Scientist: An arginine stands out in a loop between helices of our target, a DUF465 domain-containing protein from Comamonas. The binder is an antibody Fv.

The target sequence: MFPEYRDQIADLRANDRNFSRLYDKHCALDQQVEQLVARKSNDLQLEIERLKKQKLAVKEQIYAMLVNAAPTMALKQYKNYMDQEWRETAAPMAYRTA

The starting binder: VH: QVQLQQSGAELVRPGTSVKMSCKAAGYTFTLYFMGWIKQRPGHGLEWIGDIDPDDGNANYNEKFKVKATLTADTSSVTAYMQLSSLTSEDSAIYYCTRDQTNGFHYWGQGTLVTVSA VL: DIVMTQSPSSLAMSVGQKVTLSCKSSQSLGNKYLRNSPRAWYQQKPGQSPKMLVYFASTRASGVPDRFIGSGSGTDFTLTISSVQAEDLADYFCQQGRKDPLTFGAGTKLELK

Here is the predicted structure of the unmutated complex.
């Protein structure tokens, strides 16, 4: 997950309570998805999809924190699209919601 | 819209327990942690702990680890806090709040607990 | 535990005056990988729940008037009210979100003359 941020992830896991618990939540969701998929049961499809959606939402929150740690044009732009509230008039990230 | 509706005021005797509720609406309950805050008259705000409603894992301020028990019920979309072995020092307003990486944007209205003989 | 020290404990002001509330943490809340400091300011009026005014040290919450300005770095943080209004009569609390246990300042009571 996000190999270009390896050093940042290691530091934030150790030193930031919010990042640490989000990272652990993502790992727990990932394990749950793997366990259900391995059971190969059609009865589990809706639960697997629910967990994958939550895992993605948590991964997006982790990514938003990492973008704050090392902002670039592309990363700020990505965050702004996902938030919809971060449209700004300043150069190169000037996105606004109404 | 995000709403947190807490249970009503409690008048209870020392040595008993009380369980209060926080019903959530307007967001995906299992995606966010639920925090709990104590406020005594003339005192500041104290963080009690939080719970992940998805798996029931709770994280406590060491000061409250014996006093408070946090639970959540995803079917009723409700978080709970139980306070045990009540003393006058437990008389306070207790808030639930949706716990986020950027702070406590959403608060319940508070549950007043009064411990009186 | 990270201790959050607020000053002053209370303050009386006239409408239109500039107010600066101070909050100091017992250790730096900075991180070389996080630009946004996990500091918040809350307003609490009598009989109400706290209301977030500022998060990430300087970002105003939705619906908060422009007169509320958060700033600071390291251990020293401020909330400035650029022109105090009658409805700003409240208690104000700072809070750190970096490490457990999460901690709040003791509060500043703002009174209007």
């Amino acid at each position: 997950m996000f190999p270009e941020y390896r050093d940042q992830i290691a530091d934030l896991r150790a030193n930031d309570r919010n990042f640490s618990r989000l990272y652990d939540k993502h790992c727990a969701l990932d394990q749950q998805v793997e366990q259900l998929v391995a059971r190969k049961s059609n009865d589990l499809q809706l639960e697997i999809e629910r967990l994958k959606k939550q895992k993605l939402a948590v991964k997006e929150q982790i990514y938003a924190m990492l973008v704050n740690a090392a902002p670039t044009m592309a990363l700020k732009q990505y965050k702004n699209y996902m938030d919809q509230e971060w449209r700004e008039t300043a150069a190169p990230m000037a996105y606004r919601t109404a | 819209q995000v709403q947190l509706q807490q249970s009503g005021a409690e008048l209870v005797r020392p040595g008993t327990s009380v369980k209060m509720s926080c019903k959530a609406a307007g967001y995906t309950f299992t995606l966010y942690f639920m925090g709990w805050i104590k406020q005594r008259p003339g005192h500041g705000l104290e963080w009690i702990g939080d719970i992940d409603p998805d798996d029931g894992n709770a994280n406590y301020n060491e000061k409250f680890k014996v006093k408070a028990t946090l639970t959540a019920d995803t079917s009723s979309v409700t978080a709970y806090m139980q306070l045990s072995s009540l003393t006058s020092e437990d008389s306070a307003i207790y808030y639930c709040t949706r716990d986020q990486t950027n702070g406590f944007h959403y608060w319940g209205q508070g549950t007043l607990v009064t411990v009186s003989a | 535990d990270i201790v959050m020290t607020q000053s002053p404990s209370s303050l009386a002001m006239s409408v239109g005056q500039k107010v600066t509330l101070s909050c100091k943490s017992s250790q730096s809340l900075g991180n070389k990988y996080l630009r946004n400091s996990p500091r918040a300011w809350y307003q609490q009026k009598p009989g109400q729940s706290p209301k977030m005014l500022v998060y990430f040290a300087s970002t105003r919450a939705s619906g908060v008037p422009d007169r509320f300005i958060g700033s600071g770095s390291g251990t020293d943080f401020t909330l400035t009210i650029s022109s105090v209004q009658a409805e700003d009569l409240a208690d104000y609390f700072c809070q750190q979100g970096r490490k457990d246990p999460l901690t709040f300042g003791a509060g500043t009571k703002l009174e209007l003359k």

Colleague: That is R17, which meets H:D50, H:D99 and L:D100 at the start. H: and L: mark the heavy and light chains, numbered sequentially rather than by an antibody scheme; unprefixed residues are the target's. Every structure and binding effect here is computed, and none is an experimental measurement. We compare each variant with the parent, the best design so far.

Scientist: Do D to W at position H:54 and L to V at position L:102 hurt or help binding?

Colleague: They help, by prediction, and this variant becomes the parent. In CDR-H2, H:54 trades a salt bridge to R50 for packing against K25, A28, L29 and Q32, while L:102 still rests on R17. A broad ring plausibly suits that partly nonpolar helix face, though neither substitution is tested alone.

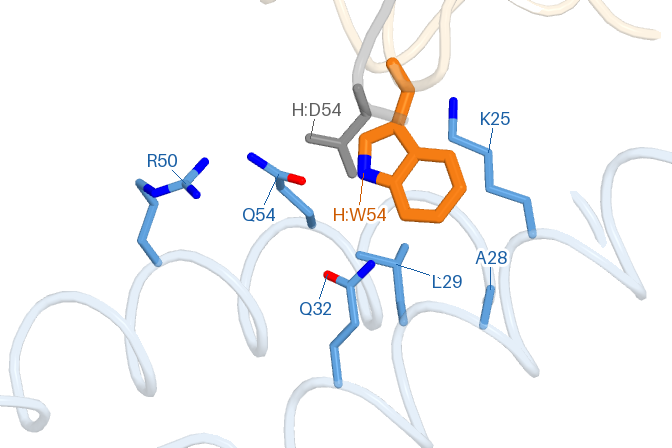
D to W at position H:54 near K25, A28, L29 and Q32, with the old side chain gray, the new one orange and target residues blue. Dashes in these pictures mark polar contacts in a single prediction; the discussion ignores those that don't recur across predictions.

Scientist: D to V at position H:52 would impair recognition of the target. True?

Colleague: True, predicted recognition is severely impaired. H:D52 forms a salt bridge with K25, which valine cannot do. The variant has no reliable modelled pose, so blaming the lost charge pair is an inference.

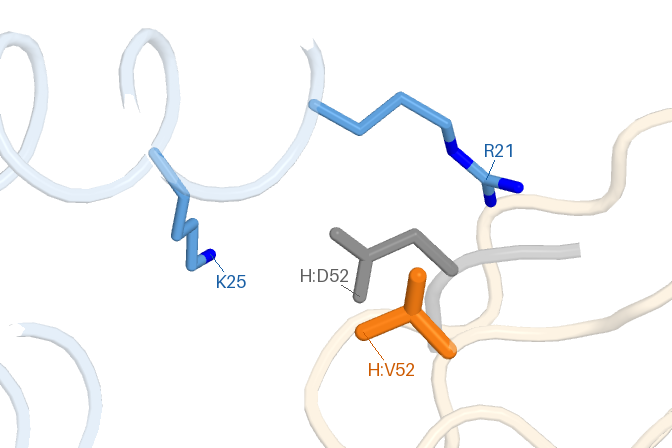
D to V at position H:52, with R21 and K25.

Scientist: Would F to Q at position H:33 strengthen the grip?

Colleague: No, it weakens the predicted grip. Both side chains lie against R21, and glutamine even adds a hydrogen bond to it. A flat ring probably covers the arginine better than a flexible amide does.

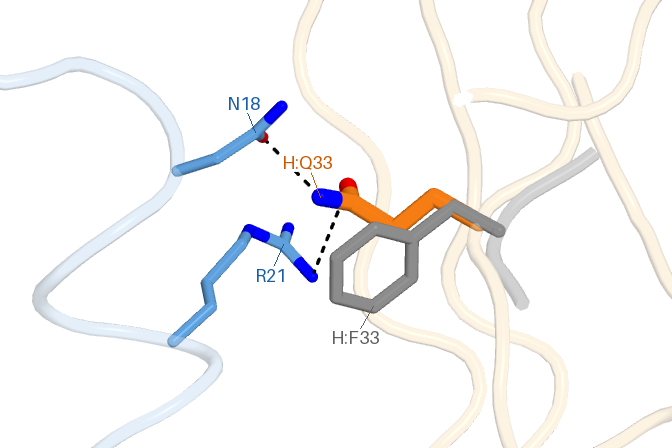
F to Q at position H:33, with N18 and R21.

Scientist: What would you expect from D to N at position H:50 with T to V at position H:101?

Colleague: Probably weaker binding. Neutral H:N50 gives up salt bridges to R17 and R21, while H:V101 keeps the contact with M65 and adds N18. The lost charge is the likelier cause, but the two are not separated.

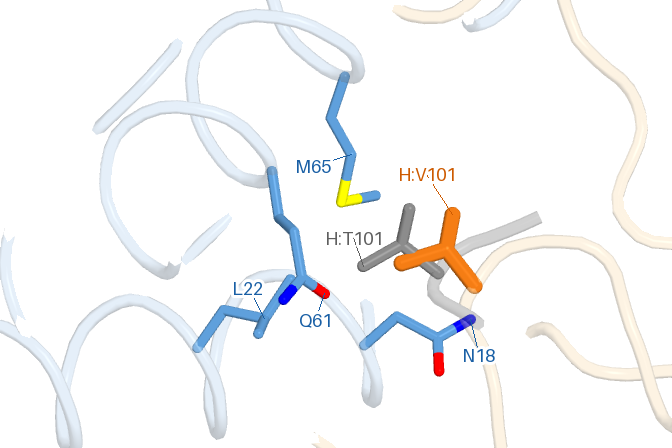
T to V at position H:101, with N18, L22, Q61 and M65.

Scientist: Give me a call on Q to G at position H:100 plus Y to F at position L:33: keep, cut or indifferent?

Colleague: Indifferent; predicted binding is flat, so the parent stays. H:Q100 has no consistent target contact, and glycine only grazes N18. Either ring at L:33 lies against D7, Q8 and D11, suggesting the hydroxyl is dispensable.

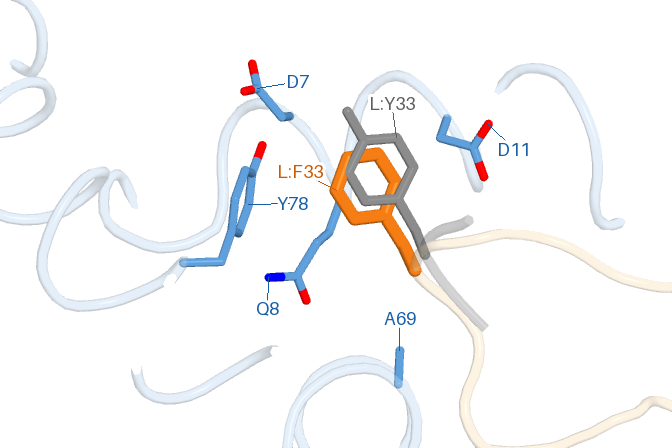
Y to F at position L:33, with D7, Q8 and D11.

Scientist: Does R to K at position L:35 hurt or help?

Colleague: Neither, in the prediction. The arginine only brushes N68, A69 and P71, and lysine brushes N68, so little seems to be at stake.

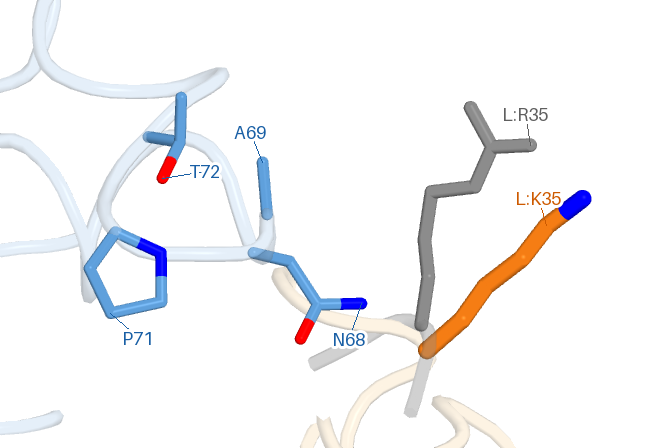
R to K at position L:35, with N68, A69 and P71.

Scientist: N to E at position L:31 would impair recognition. True?

Colleague: Not true; modelled recognition stays steady. The hydrogen bond to D11 disappears and glutamate finds no lasting partner, so that bond apparently contributes little.

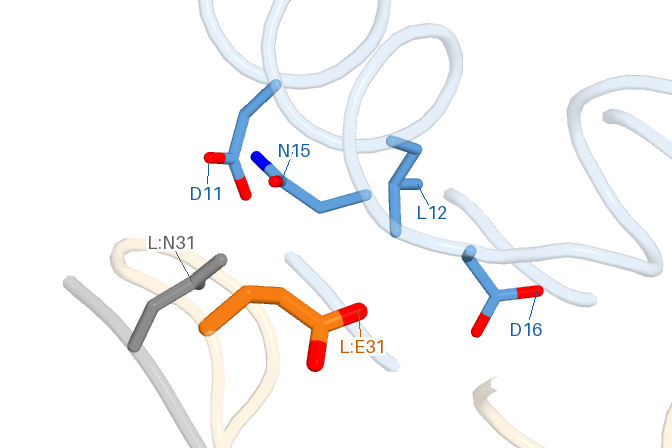
N to E at position L:31, with D11, L12, N15 and D16.

Scientist: Would D to E at position H:50 strengthen the grip?

Colleague: No, predicted binding stays roughly where it is. Glutamate retains the salt bridges to R17 and R21, although H:W54 shifts off K25 and A28. Set beside the asparagine variant, this suggests charge matters more than length at H:50.

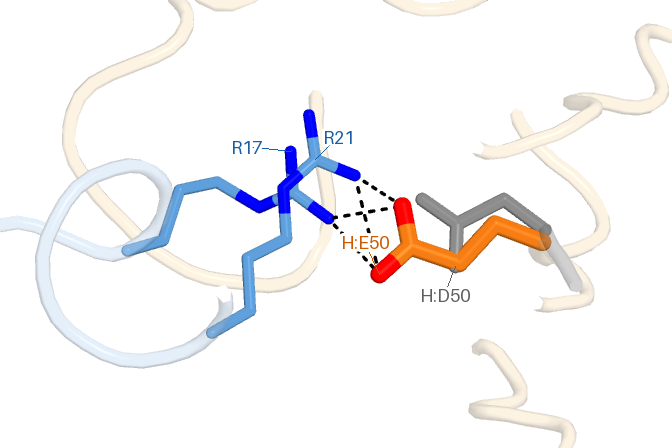
D to E at position H:50, with R17 and R21, the old binder laid onto the new pose.

Scientist: What should L to W at position L:34 and K to E at position L:99 do to binding?

Colleague: Probably nothing. Tryptophan keeps the contact with L12 and reaches M65, while L:99 loses its hydrogen bond to the N15 backbone. Both effects could be small, or they could cancel.

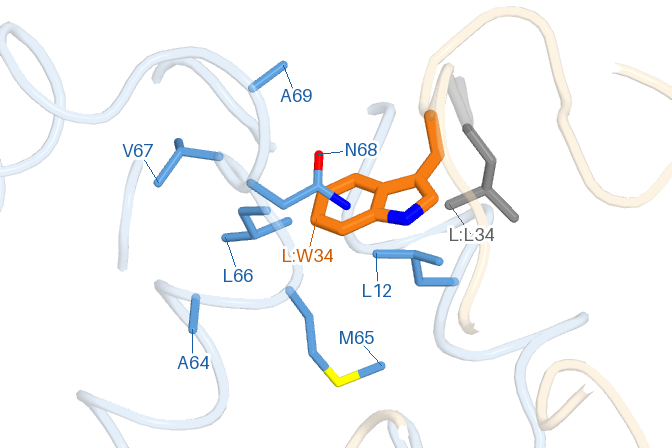
L to W at position L:34, with L12 and M65.

Scientist: Your call on T to S at position H:101?

Colleague: Keep; predicted binding improves, making this the parent. Threonine presses on M65, whereas serine only skims A64 and M65. Meanwhile H:F33 gains N18 and L22, and H:D99 swaps its R21 salt bridge for a hydrogen bond to N18. Dropping a methyl may let CDR-H3 settle, but the previous variant shows those same shifts without benefit, so they are an incomplete explanation.

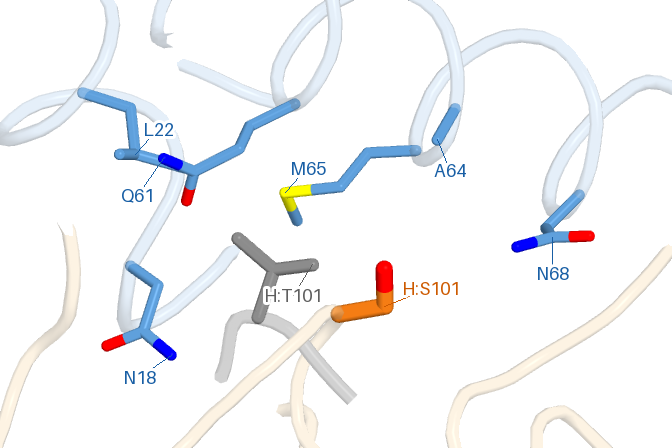
T to S at position H:101, with N18, L22, A64 and M65.

Scientist: Say whether L to Q at position L:34 hurts or helps.

Colleague: Neither, as modelled. Leucine touches D11, L12 and A69; glutamine lies against N68 and A69 instead. This CDR-L1 position does not seem to need a hydrophobic side chain.

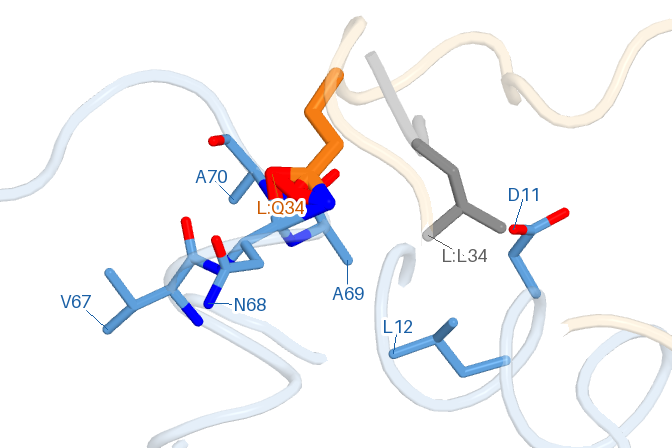
L to Q at position L:34, with D11, L12, N68 and A69.

Scientist: F to L at position L:56 would impair recognition. True?

Colleague: True, according to the prediction. The CDR-L2 ring rests on N68, which leucine hardly reaches. H:Y32 also loses Q61, and H:F33 loses N18 and L22, so the ring may help seat the whole Fv.

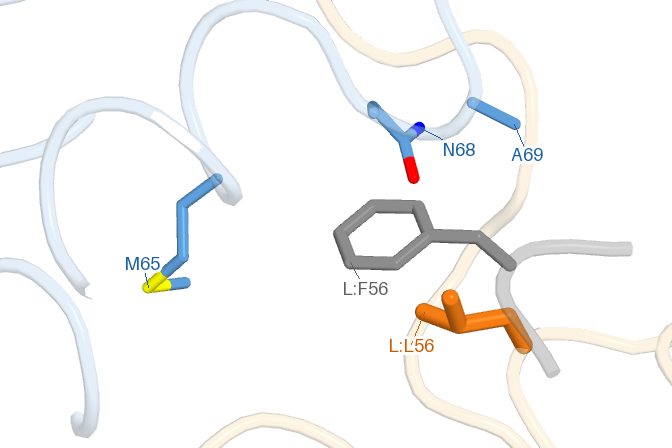
F to L at position L:56, with M65, N68 and A69.

Scientist: Would N to S at position L:31 tighten the grip?

Colleague: No, computed binding is about the same. Serine preserves the hydrogen bond to D11, and with glutamate also tolerated, the position looks permissive.

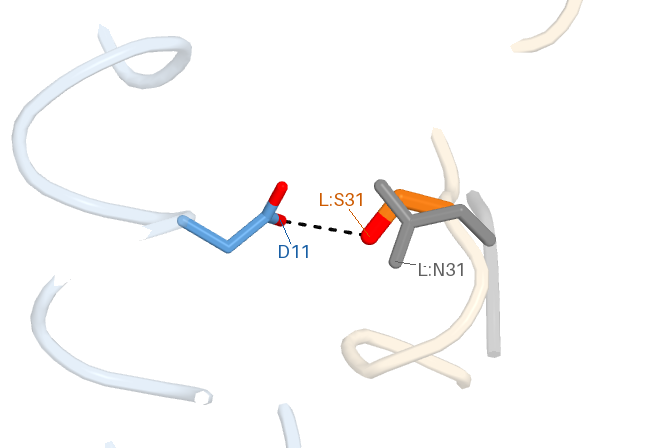
N to S at position L:31, with D11.

Scientist: What do you expect from L to V at position H:31 together with N to K at position H:102?

Colleague: Probably weaker binding. H:V31 keeps A57 and the backbone hydrogen bond to Q61 but loses Q54. H:N102 hydrogen-bonds to D16 and N18, whereas lysine holds no stable contact. I suspect the lysine, though this pair alone cannot settle it.

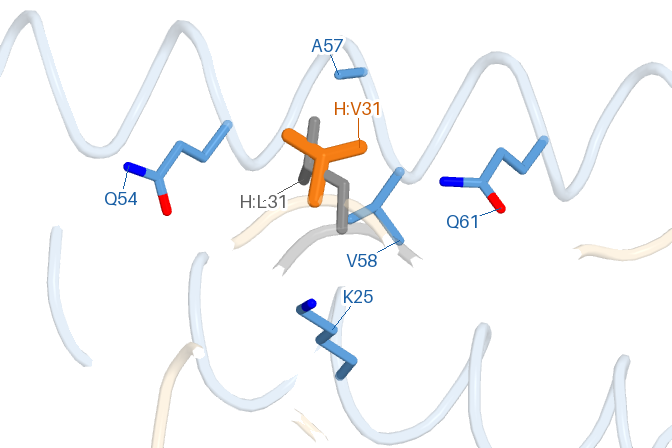
L to V at position H:31, with Q54, A57 and Q61.

Scientist: Keep, cut or indifferent on F to Y at position H:33 with L to F at position L:34?

Colleague: Cut; predicted binding worsens sharply. H:Y33 retains R21 but loses N18 and L22, and H:N102 loses its bond to D16. L:F34 keeps L12 and A69, exchanging D11 for N68. Since L:34 tolerates other substitutions, a poorly accommodated hydroxyl at H:33 is the likelier problem, though it is not isolated.

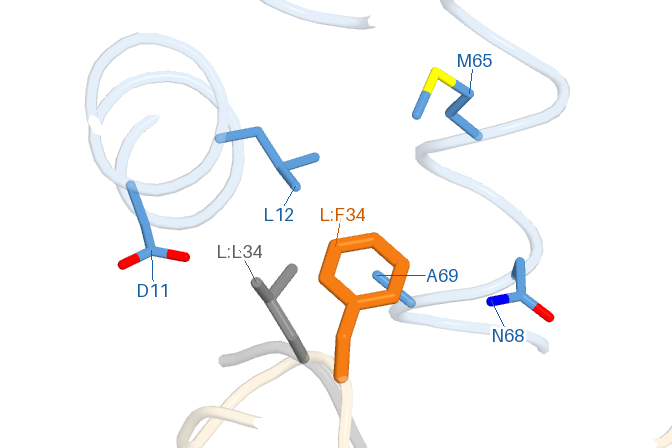
L to F at position L:34, with D11, L12, N68 and A69.

Scientist: Does K to H at position L:99 hurt or help?

Colleague: Neither, by prediction. Histidine drops the hydrogen bond to the N15 backbone and only grazes N15 and R17, so that CDR-L3 bond looks expendable.

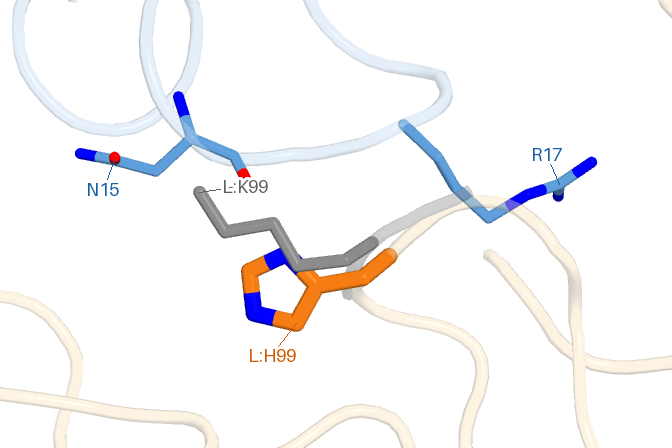
K to H at position L:99, with N15 and R17.

Scientist: N to S at position L:36 would impair recognition. True?

Colleague: Not true; predicted recognition holds steady. Serine keeps the hydrogen bond to the N68 backbone but lets go of A69 and P71, which appear to be peripheral.

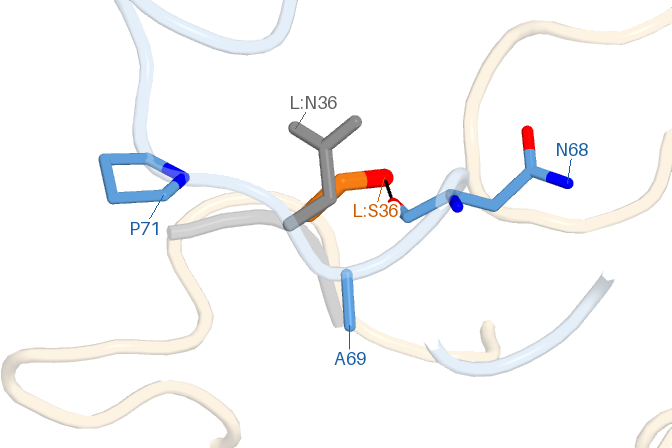
N to S at position L:36, with N68, A69 and P71.

Scientist: Would L to V at position H:31, on its own, strengthen the grip?

Colleague: Yes, it strengthens predicted binding and is carried forward. Valine keeps Q54, A57 and the backbone hydrogen bond to Q61, and its backbone now bonds to K25 too. H:T30 gains a hydrogen bond to Q54, and H:S101 one to the Q61 backbone. The shorter side chain may let CDR-H1 sit closer. This also implicates H:K102 in the earlier pair's decline.

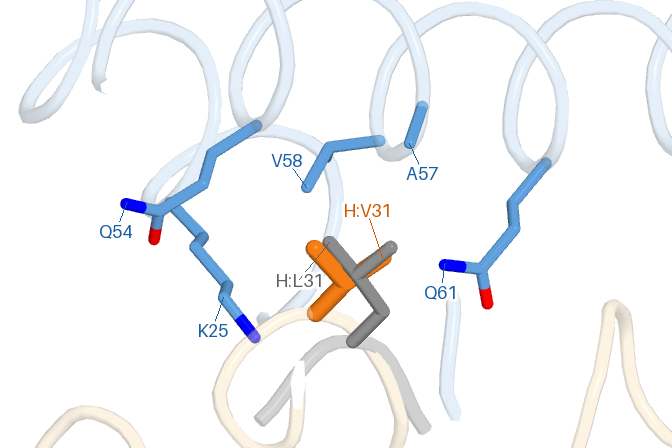
L to V at position H:31, with K25, Q54, A57 and Q61.

Scientist: Which design is best overall?

Colleague: That last variant, with H:V31, H:W54, H:S101 and L:V102. It is predicted to bind far better than the start, and its interface is modelled with confidence.

Its sequence: VH: QVQLQQSGAELVRPGTSVKMSCKAAGYTFTVYFMGWIKQRPGHGLEWIGDIDPWDGNANYNEKFKVKATLTADTSSVTAYMQLSSLTSEDSAIYYCTRDQSNGFHYWGQGTLVTVSA VL: DIVMTQSPSSLAMSVGQKVTLSCKSSQSLGNKYLRNSPRAWYQQKPGQSPKMLVYFASTRASGVPDRFIGSGSGTDFTLTISSVQAEDLADYFCQQGRKDPVTFGAGTKLELK

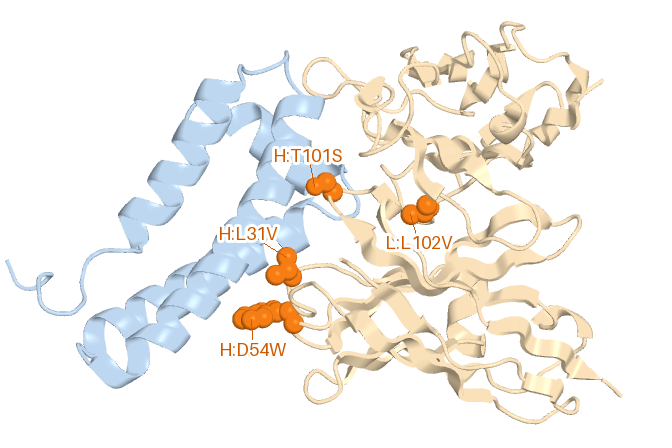
The whole final complex, target pale blue and binder pale orange, with side chains that differ from the start as orange spheres.

Scientist: So what does this target want from a binder?

Colleague: The predictions favor acids facing its basic residues: D or E at H:50 for R17 and R21, and D at H:52 for K25. H:D99 and L:D100 also pair with R17, and L:R98 with D16, though those are never varied.

Around these charges, they favor phenylalanine at H:33 over N18, R21 and L22, phenylalanine at L:56 against A64, M65 and N68, and probably tryptophan at H:54 on K25 and L29. Compact side chains do best at H:31 and H:101, valine and serine respectively, while H:102 favors asparagine for bonding to D16 and N18. The CDR-L1 positions tried and L:99 look largely tolerant but offer no predicted gain.

The predictions argue against removing the charge at H:52 and probably H:50, placing lysine at H:102, shrinking the ring at L:56 to leucine, or making H:33 more polar.